Nanobody side chains against the taurine transporter ATP-binding subunit

A site that mixes exposed aromatic rings and leucines with charged side chains and open loop backbone poses a chemical problem: a binder has to cover the greasy surface without stripping water from polar groups that it cannot partner. The site considered here is of this kind, and it lies on the ATP-binding subunit of a taurine transporter from Pseudomonadota. The binder is a nanobody (VHH). All structures and effects below come from a predictive model rather than measurement, and real binding may differ.

Target sequence: MLRVQNASVFFPGRDGGVIHALDRASLDIDANSIVVALGASGCGKSTLLNAIAGFLPLSEGSITLDGRPVERPGADRGVVFQKDTLLPWKSVLDNVALGLDFAGLPLRDRRDRAMDLLRLVGLEGFAKAAPHELSGGMRQRVGIARALATDPKILLMDEPFGALDSLTREQMQELLVDVWARTGKRIFFITHSIEEALFLGTTLVVMSPRPGRIVARFDLDFVRRFAAERDVRAILSDPEFGDLHNRIRDLVHRPHHATAHRGETLQ

Starting nanobody sequence: EVQLVESGGGLVQPGRSLTLSCAASGFTIDADNNGWYRQAPGKQRELVAAIDGGSTEYADSVKGRFTISRDNAKNSIYLQMNSLRPEDTALYYCAAASRAGAYRLYWGQGTQVTVSS

Computed backbone of the complex, before any changes:
């Protein structure tokens, strides 16, 4: 269980004021769940992700993973960033193996494990390639494999498909569902795309900016239906999908988010 | 503030030497995962030198002339460039991984090296 309890992050402002990047955010991320945080730029989604990763200290509140405080970055939280962070001097295989450097395994064993992860993301044929030889979607697949290499309890994904064209993005979303179904990892995924949030989330939280707050929560099952049936068109054509899309669009554009519907809780 | 800042570039005559430096603020450079890249006008960015898992690697065009090094106490990496040639003219970038968890990669803004008579 990853648990965020009343998490706040405040920064000093330019003229002595205070920037409320995140204000009393609370959420739980259980096993076999994809929690998607949705909101406009500046709503605190990246601040929340960075706090869960341990890159950013909280001003107030707490974050725990299986009852232990999250205070620093650690191997039990794997991170996939929007901009790829592959080390350009390493091969694809050695980028994935980087997550295993601290395991004390011989290099051969680290490379064997890394190859299994490349197979998981469909890149076994590119093990010896350099990152610049890969497309953006392929680099994101390597990033997912590297993040899994530490055998984390949770994957944290910061708009990982935002720079990809629509066809590549759809392929990457389907890959993520396959990886999730096969590994059972907890996932925290941030996006500004309503369609992506509805498709991927087992839980969707809507965030509003200034201050960054969670203002609504939805429990969803479209991703479980896709994992079982593999029919994207049926999911996107479902009237409930369209109705939720419209409701969430209205919530995201309101100045004051007031209430949740079915499965929602106000925090 | 998190950043990498290069310095030490400039205009030099062929055969001379320069030392580039790159200092990190706001994070600690991973001593085992950092490097230098360069981009000449009209060319793609290319590797010059890297510390890769503690081992040094050099582009063939600079082997024997350039040396990458680090000073962990100053949170800095360096590129010693000897016997400079006109073809070494480029914008030089440092890149460094953070050791903090996710091997986050940072790039500097670049420092210009111009080698001409």
């Amino acid at each position: 269980m990853l648990r965020v309890q009343n998490a706040s992050v405040f920064f000093p402002g330019r003229d002595g004021g205070v920037i409320h990047a995140l204000d009393r955010a609370s959420l739980d991320i259980d096993a076999n769940s994809i929690v998607v945080a949705l909101g406009a730029s500046g709503c605190g989604k990246s601040t929340l992700l960075n706090a869960i990763a341990g890159f950013l200290p909280l001003s107030e509140g707490s974050i725990t993973l299986d009852g232990r405080p999250v205070e620093r970055p650690g191997a039990d939280r794997g991170v996939v960033f929007q901009k790829d962070t592959l080390l350009p001097w390493k091969s694809v295989l050695d980028n994935v193996a980087l997550g295993l450097d601290f395991a004390g395994l011989p290099l051969r064993d680290r490379r064997d494990r890394a190859m299994d992860l490349l197979r998981l993301v469909g890149l076994e044929g590119f093990a010896k390639a350099a990152p610049h030889e890969l497309s953006g979607g392929m680099r994101q697949r390597v990033g997912i494999a590297r993040a899994l290499a530490t055998d984390p309890k949770i994957l944290l994904m910061d708009e990982p498909f935002g720079a990809l064209d629509s066809l590549t993005r759809e392929q990457m979303q389907e890959l993520l569902v396959d990886v999730w179904a096969r590994t059972g990892k907890r996932i925290f995924f941030i996006t500004h795309s309503i369609e992506e949030a509805l498709f991927l989330g087992t839980t969707l939280v809507v965030m509003s900016p200034r201050p960054g707050r969670i203002v609504a929560r939805f429990d969803l099952d479209f991703v479980r239906r896709f994992a079982a049936e593999r029919d994207v068109r049926a999911i996107l054509s479902d009237p409930e999908f369209g109705d939720l899309h419209n409701r969430i669009r209205d919530l995201v554009h309101r100045p004051h988010h007031a209430t949740a519907h079915r499965g929602e809780t106000l925090q | 503030e998190v950043q990498l800042v290069e310095s030490g570039g400039g205009l030099v005559q062929p055969g001379r030497s320069l030392t580039l430096s790159c200092a990190a603020s706001g994070f600690t450079i991973d001593a085992d995962n950092n490097g230098w890249y360069r981009q000449a006008p009209g060319k793609q960015r290319e590797l010059v030198a890297a510390i890769d898992g503690g081992s040094t690697e050099y582009a063939d065009s600079v082997k024997g002339r350039f040396t990458i090094s680090r000073d962990n106490a100053k949170n800095s990496i360096y590129l010693q460039m000897n016997s400079l040639r006109p073809e070494d003219t480029a914008l030089y970038y440092c890149a460094a991984a953070s050791r903090a968890g996710a091997y986050r990669l940072y790039w500097g803004q670049g420092t210009q090296v111009t080698v001409s008579s």

Residues are numbered sequentially along each chain, not by an antibody scheme. In the starting design, which is the first lead, much of the nanobody faces a target loop running from Thr85 to Lys90. Binder Asn33 and Ala97 rest on target Leu87, while binder Tyr37, Ala50, Leu105 and Trp107 gather around target Pro88 and Trp89. Binder Asn33 and Asp52 make polar contacts with target Lys90. Residues 102 to 104 of CDR3 reach target Val79, Phe81, Leu98 and Phe102.

The first step puts phenylalanine in place of Ala97 in the binder's CDR3, and the predicted effect is negative. Alanine lies against target Leu87, whereas the variant cannot be placed reliably on the target. A ring may be too bulky for a space that suits a methyl group. The starting design remains the current lead.

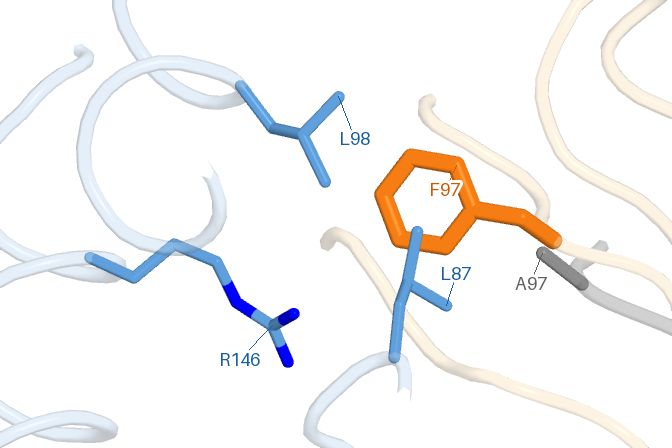
Phenylalanine in place of binder Ala97 near target Leu87, Leu98 and Arg146, with the old side chain gray, the new one orange and target residues blue. Here and below, any dashes link polar atoms that lie close in one sampled model; only those that persist from model to model count as bonds in the text.

Tryptophan in place of Asp52, in the binder's CDR2, is predicted to be severely damaging. The aspartate rests on target Trp89 and forms a salt bridge with target Lys90. No dependable arrangement emerges for the variant, but an indole cannot supply a negative charge, so loss of the ion pair is a likely cause. Asp52 stays.

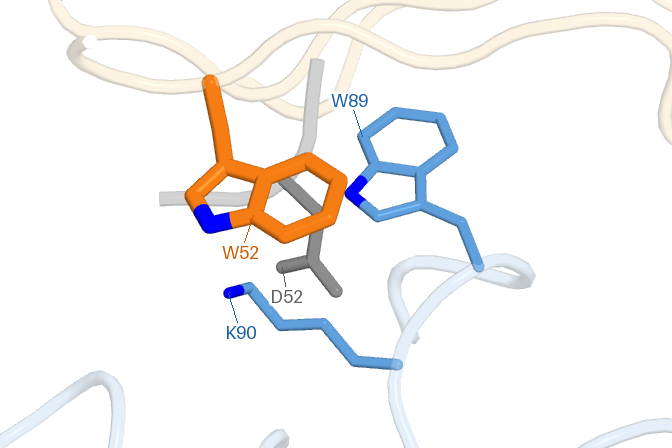
Tryptophan in place of binder Asp52, laid onto the earlier design's pose beside target Trp89 and Lys90.

With lysine in place of the same Asp52, predicted binding is greatly reduced. The new contacts are uncertain, because the model does not settle on a binding geometry. Reversing the charge would turn attraction to target Lys90 into repulsion, which plausibly explains the result. The current lead is unchanged.

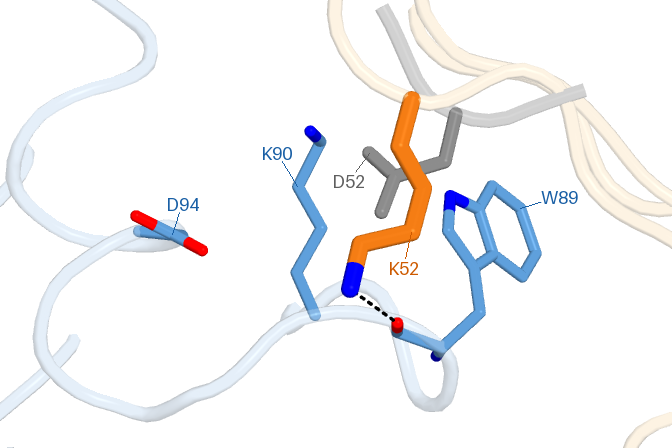
Lysine in place of binder Asp52, with target Trp89, Lys90 and Asp94.

Lysine in place of Glu57, further along CDR2, is predicted to be strongly beneficial. Glutamate only grazes target Trp89, while lysine forms a hydrogen bond to that residue's backbone. An ammonium group can donate to a backbone carbonyl, as a carboxylate cannot, and this probably contributes to the gain. The variant becomes the current lead, and Lys57 is carried forward.

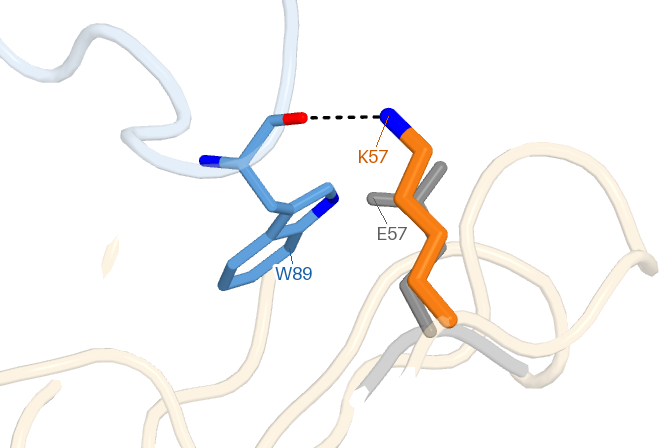
Lysine in place of binder Glu57, beside target Trp89.

Next comes leucine in place of Gly53 in CDR2, which is predicted to destabilize the complex. Glycine has only a marginal contact with target Lys90, and leucine merely brushes target Lys90 and Leu107. Elsewhere, binder Tyr103 gains a contact with target Asp101. These contacts do not explain the loss, though the CDR2 turn may need glycine's backbone freedom. Gly53 is kept.

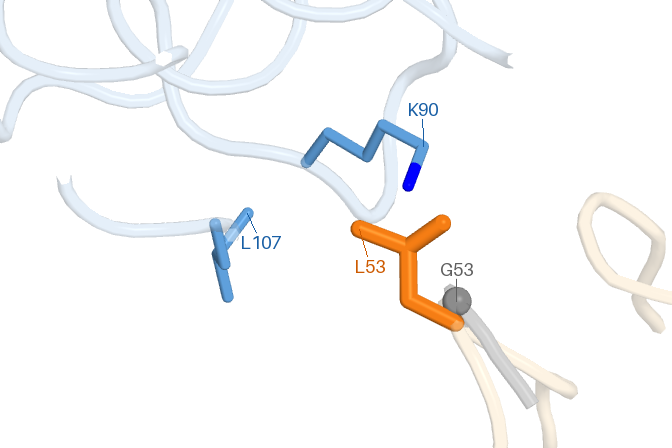
Leucine in place of binder Gly53, with target Lys90 and Leu107.

Isoleucine in place of binder Asp52 has a strongly negative predicted effect. The variant has no trustworthy pose from which to read contacts. A hydrocarbon side chain might still cover target Trp89, but it would leave target Lys90 without its counter-charge, presumably at a high cost. The replacement is dropped.

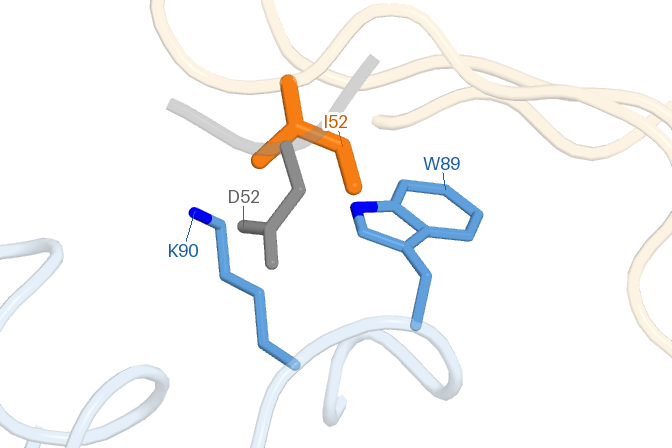
Isoleucine in place of binder Asp52, next to target Trp89 and Lys90.

In CDR3, aspartate in place of Leu105 is predicted to be highly deleterious. Leucine nestles against target Thr85, Leu87, Pro88 and Trp89, and with aspartate the nanobody's placement becomes uncertain. The likely lesson is that burying a short, charged group in a largely nonpolar hollow sacrifices both its hydration and the packing that leucine provides. Leu105 remains.

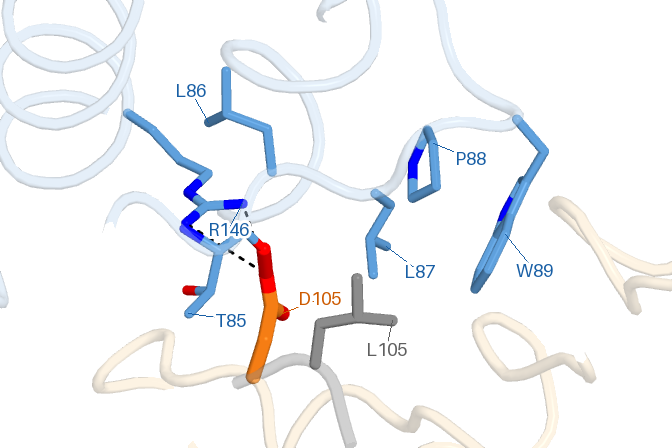
Aspartate in place of binder Leu105, with target Thr85 through Trp89 and Arg146.

Arginine in place of Gly101, also in CDR3, is predicted to be advantageous. Glycine scarcely reaches target Pro73, whereas arginine lies against target Phe55, an aromatic surface that should suit its long chain and flat guanidinium group. Binder Asp52 also gains packing against target Lys90, although the hydrogen bond from binder Asn33 to that lysine is lost, as is the contact of binder Trp107 with target Pro88. Arg101 joins Lys57 in the current lead.

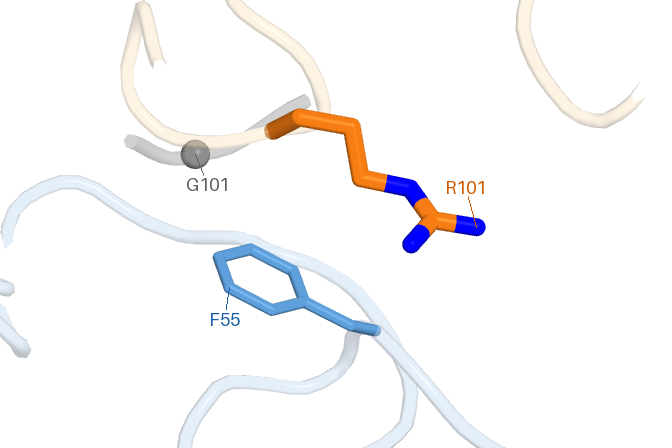
Arginine in place of binder Gly101 near target Phe55, with the old binder laid onto the new pose.

Predicted binding is essentially unchanged with tyrosine in place of the new Arg101. Tyrosine also rests on target Phe55, and the contacts that binder Asn33 and Trp107 lose in the previous step return. This suggests that covering the phenylalanine matters more than carrying a positive charge. The current lead keeps arginine.

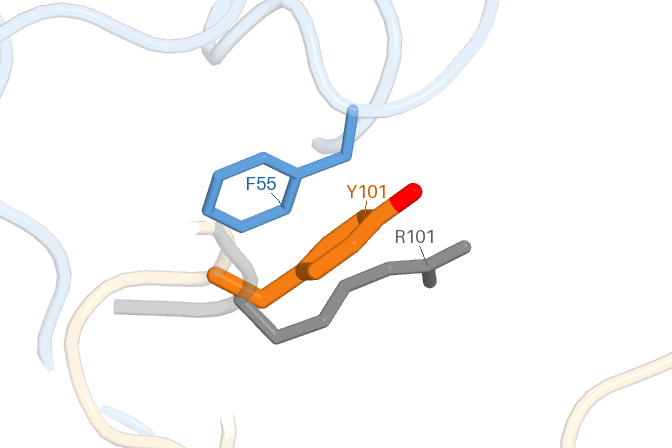
Tyrosine in place of binder Arg101, beside target Phe55.

Proline in place of Asn34, in the binder's CDR1, is predicted to destabilize the complex severely. Asparagine only skims target Trp89, and proline makes no consistent contact. The larger changes are elsewhere: binder Asp52, Ala95 and Ala97 lose their packing against target Lys90, Trp89 and Leu87, respectively. Proline restricts the backbone and removes an amide hydrogen, so it may distort the structure that supports these residues. Asn34 is retained.

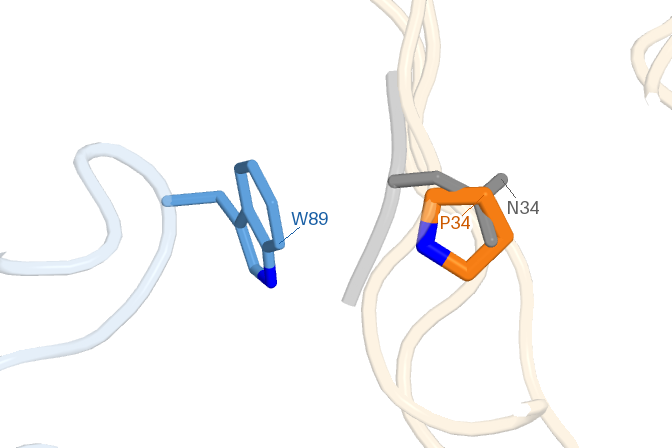
Proline in place of binder Asn34, with target Trp89.

Leucine in place of Tyr103 in CDR3 is predicted to be neutral. Both side chains sit against Leu98 in a target helix. Leucine also meets target Arg146, and binder Asn33 regains its hydrogen bond to target Lys90, with no clear net benefit. Nonpolar bulk seems sufficient here, whether aromatic or aliphatic. Tyr103 stays in the current lead.

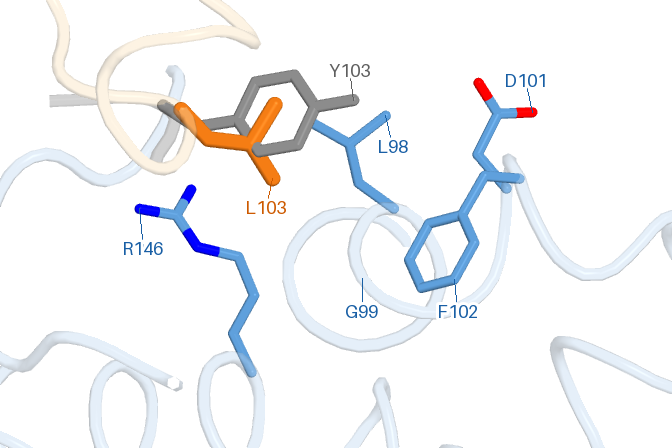
Leucine in place of binder Tyr103, among target Leu98, Gly99, Asp101, Phe102 and Arg146.

With glycine in place of the neighbouring binder residue Ala102, predicted binding is reduced. Alanine fits against target Val79 and Phe81, while glycine makes only glancing contact with target Phe55 and Phe81. Even a methyl group can fill useful space, and removing it may also loosen the loop. The alanine is kept.

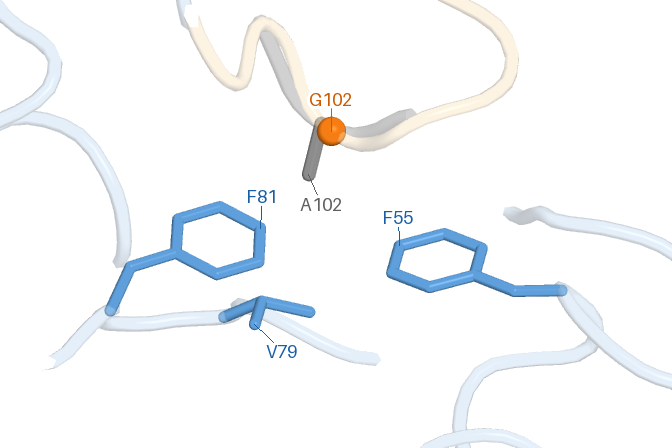
Glycine in place of binder Ala102, with target Phe55, Val79 and Phe81.

Serine in place of binder Arg101 is predicted to be deleterious. Where arginine covers target Phe55, serine hardly reaches either that ring or target Phe81, and binder Ala97 loses its contact with target Leu87. Like glycine, serine appears too short to do what arginine and tyrosine do at this position. Arg101 remains.

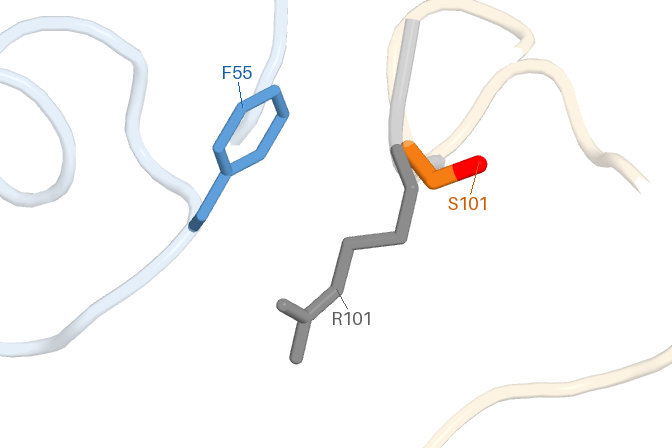
Serine in place of binder Arg101, near target Phe55.

Back in CDR2, valine in place of Asp52 is predicted to be very damaging. Valine keeps the contact with target Trp89 but loses both the packing and the salt bridge with target Lys90. The hydrogen bond from binder Lys57 to the target backbone disappears too. Touching the tryptophan is apparently not enough, and the missing carboxylate is the feature shared with the tryptophan, lysine and isoleucine variants. The current lead keeps Asp52.

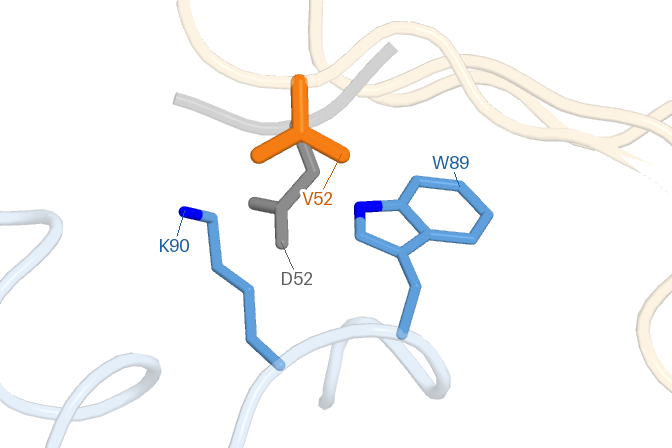
Valine in place of binder Asp52, with target Trp89 and Lys90.

For aspartate in place of Ser98 in CDR3, the predicted effect is positive. Neither residue has a lasting contact with the target. Binder Asn33 recovers its hydrogen bond to target Lys90, while binder Ala95 and Ala102 lose contact with target Trp89 and Val79, respectively. Binder Asp52 no longer packs against target Lys90 but keeps the salt bridge. These mixed shifts do not explain the gain, which may arise indirectly through loop shape or electrostatics. Asp98 is carried into the current lead.

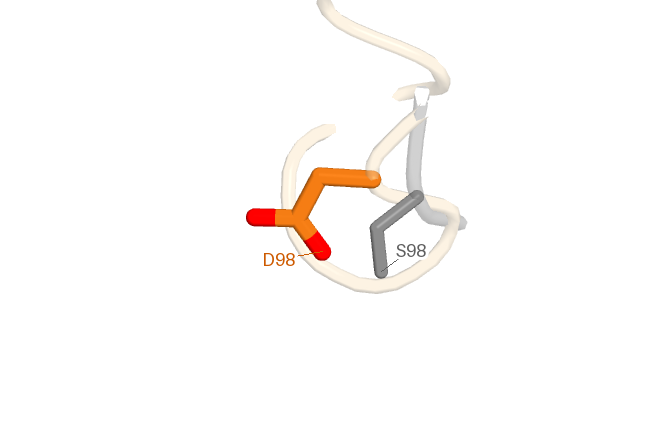
Aspartate in place of binder Ser98, with no target residue close enough to be drawn.

Lysine in place of binder Arg101 is predicted to be tolerated, with no clear gain or loss. Lysine lies against target Phe55 as arginine does, and binder Asn33 adds a contact with target Trp89. This fits the idea that the position needs enough reach to meet the ring. Arginine is retained.

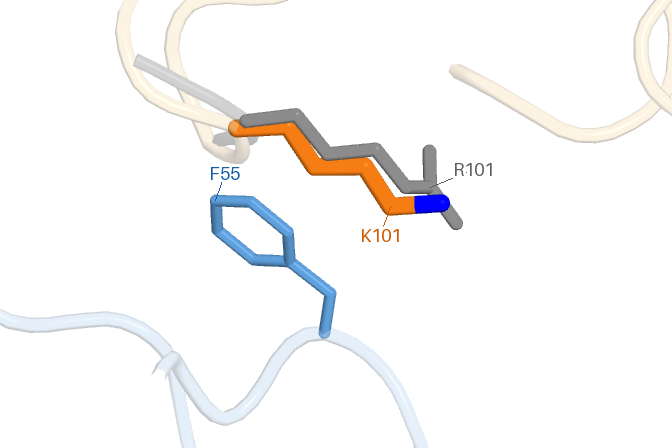
Lysine in place of binder Arg101, beside target Phe55.

The best design overall carries lysine in place of Glu57, aspartate in place of Ser98 and arginine in place of Gly101. Its predicted binding is greatly improved over the starting design, and its interface is modelled with confidence.

Final nanobody sequence: EVQLVESGGGLVQPGRSLTLSCAASGFTIDADNNGWYRQAPGKQRELVAAIDGGSTKYADSVKGRFTISRDNAKNSIYLQMNSLRPEDTALYYCAAADRARAYRLYWGQGTQVTVSS

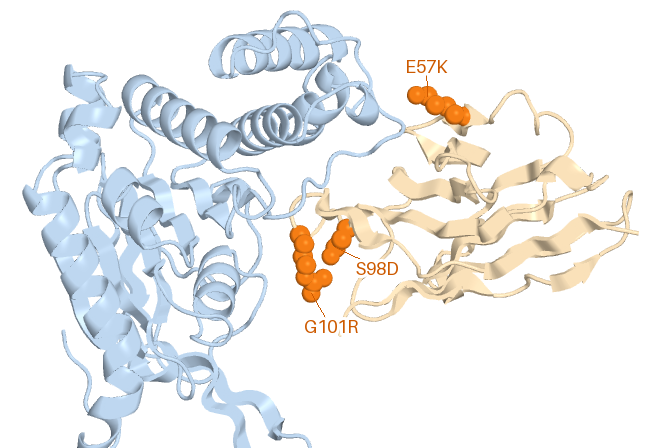
The whole final complex, with the target pale blue, the binder pale orange and the side chains that differ from the start as orange spheres.

For this target, the predictions favor a binder that covers the loop residues Leu87, Pro88 and Trp89 with nonpolar side chains. Binder Leu105 is central, with Tyr37, Ala50, Trp107 and a small residue at 97 around it. Beside this patch, they favor matched polar partners: aspartate at binder position 52 for target Lys90, accompanied by Asn33, and lysine at 57 for the backbone of target Trp89. In CDR3, they favor a long or aromatic side chain at 101 to reach target Phe55, alanine at 102 against target Phe81, and tyrosine or leucine at 103 against target Leu98. Aspartate is preferred to serine at binder position 98, for reasons that remain unclear.

The predictions weigh most heavily against removing the binder's carboxylate at 52, putting one at 105 or introducing proline at 34. They also disfavor phenylalanine at 97, leucine at 53, very short side chains at 101 and glycine at 102.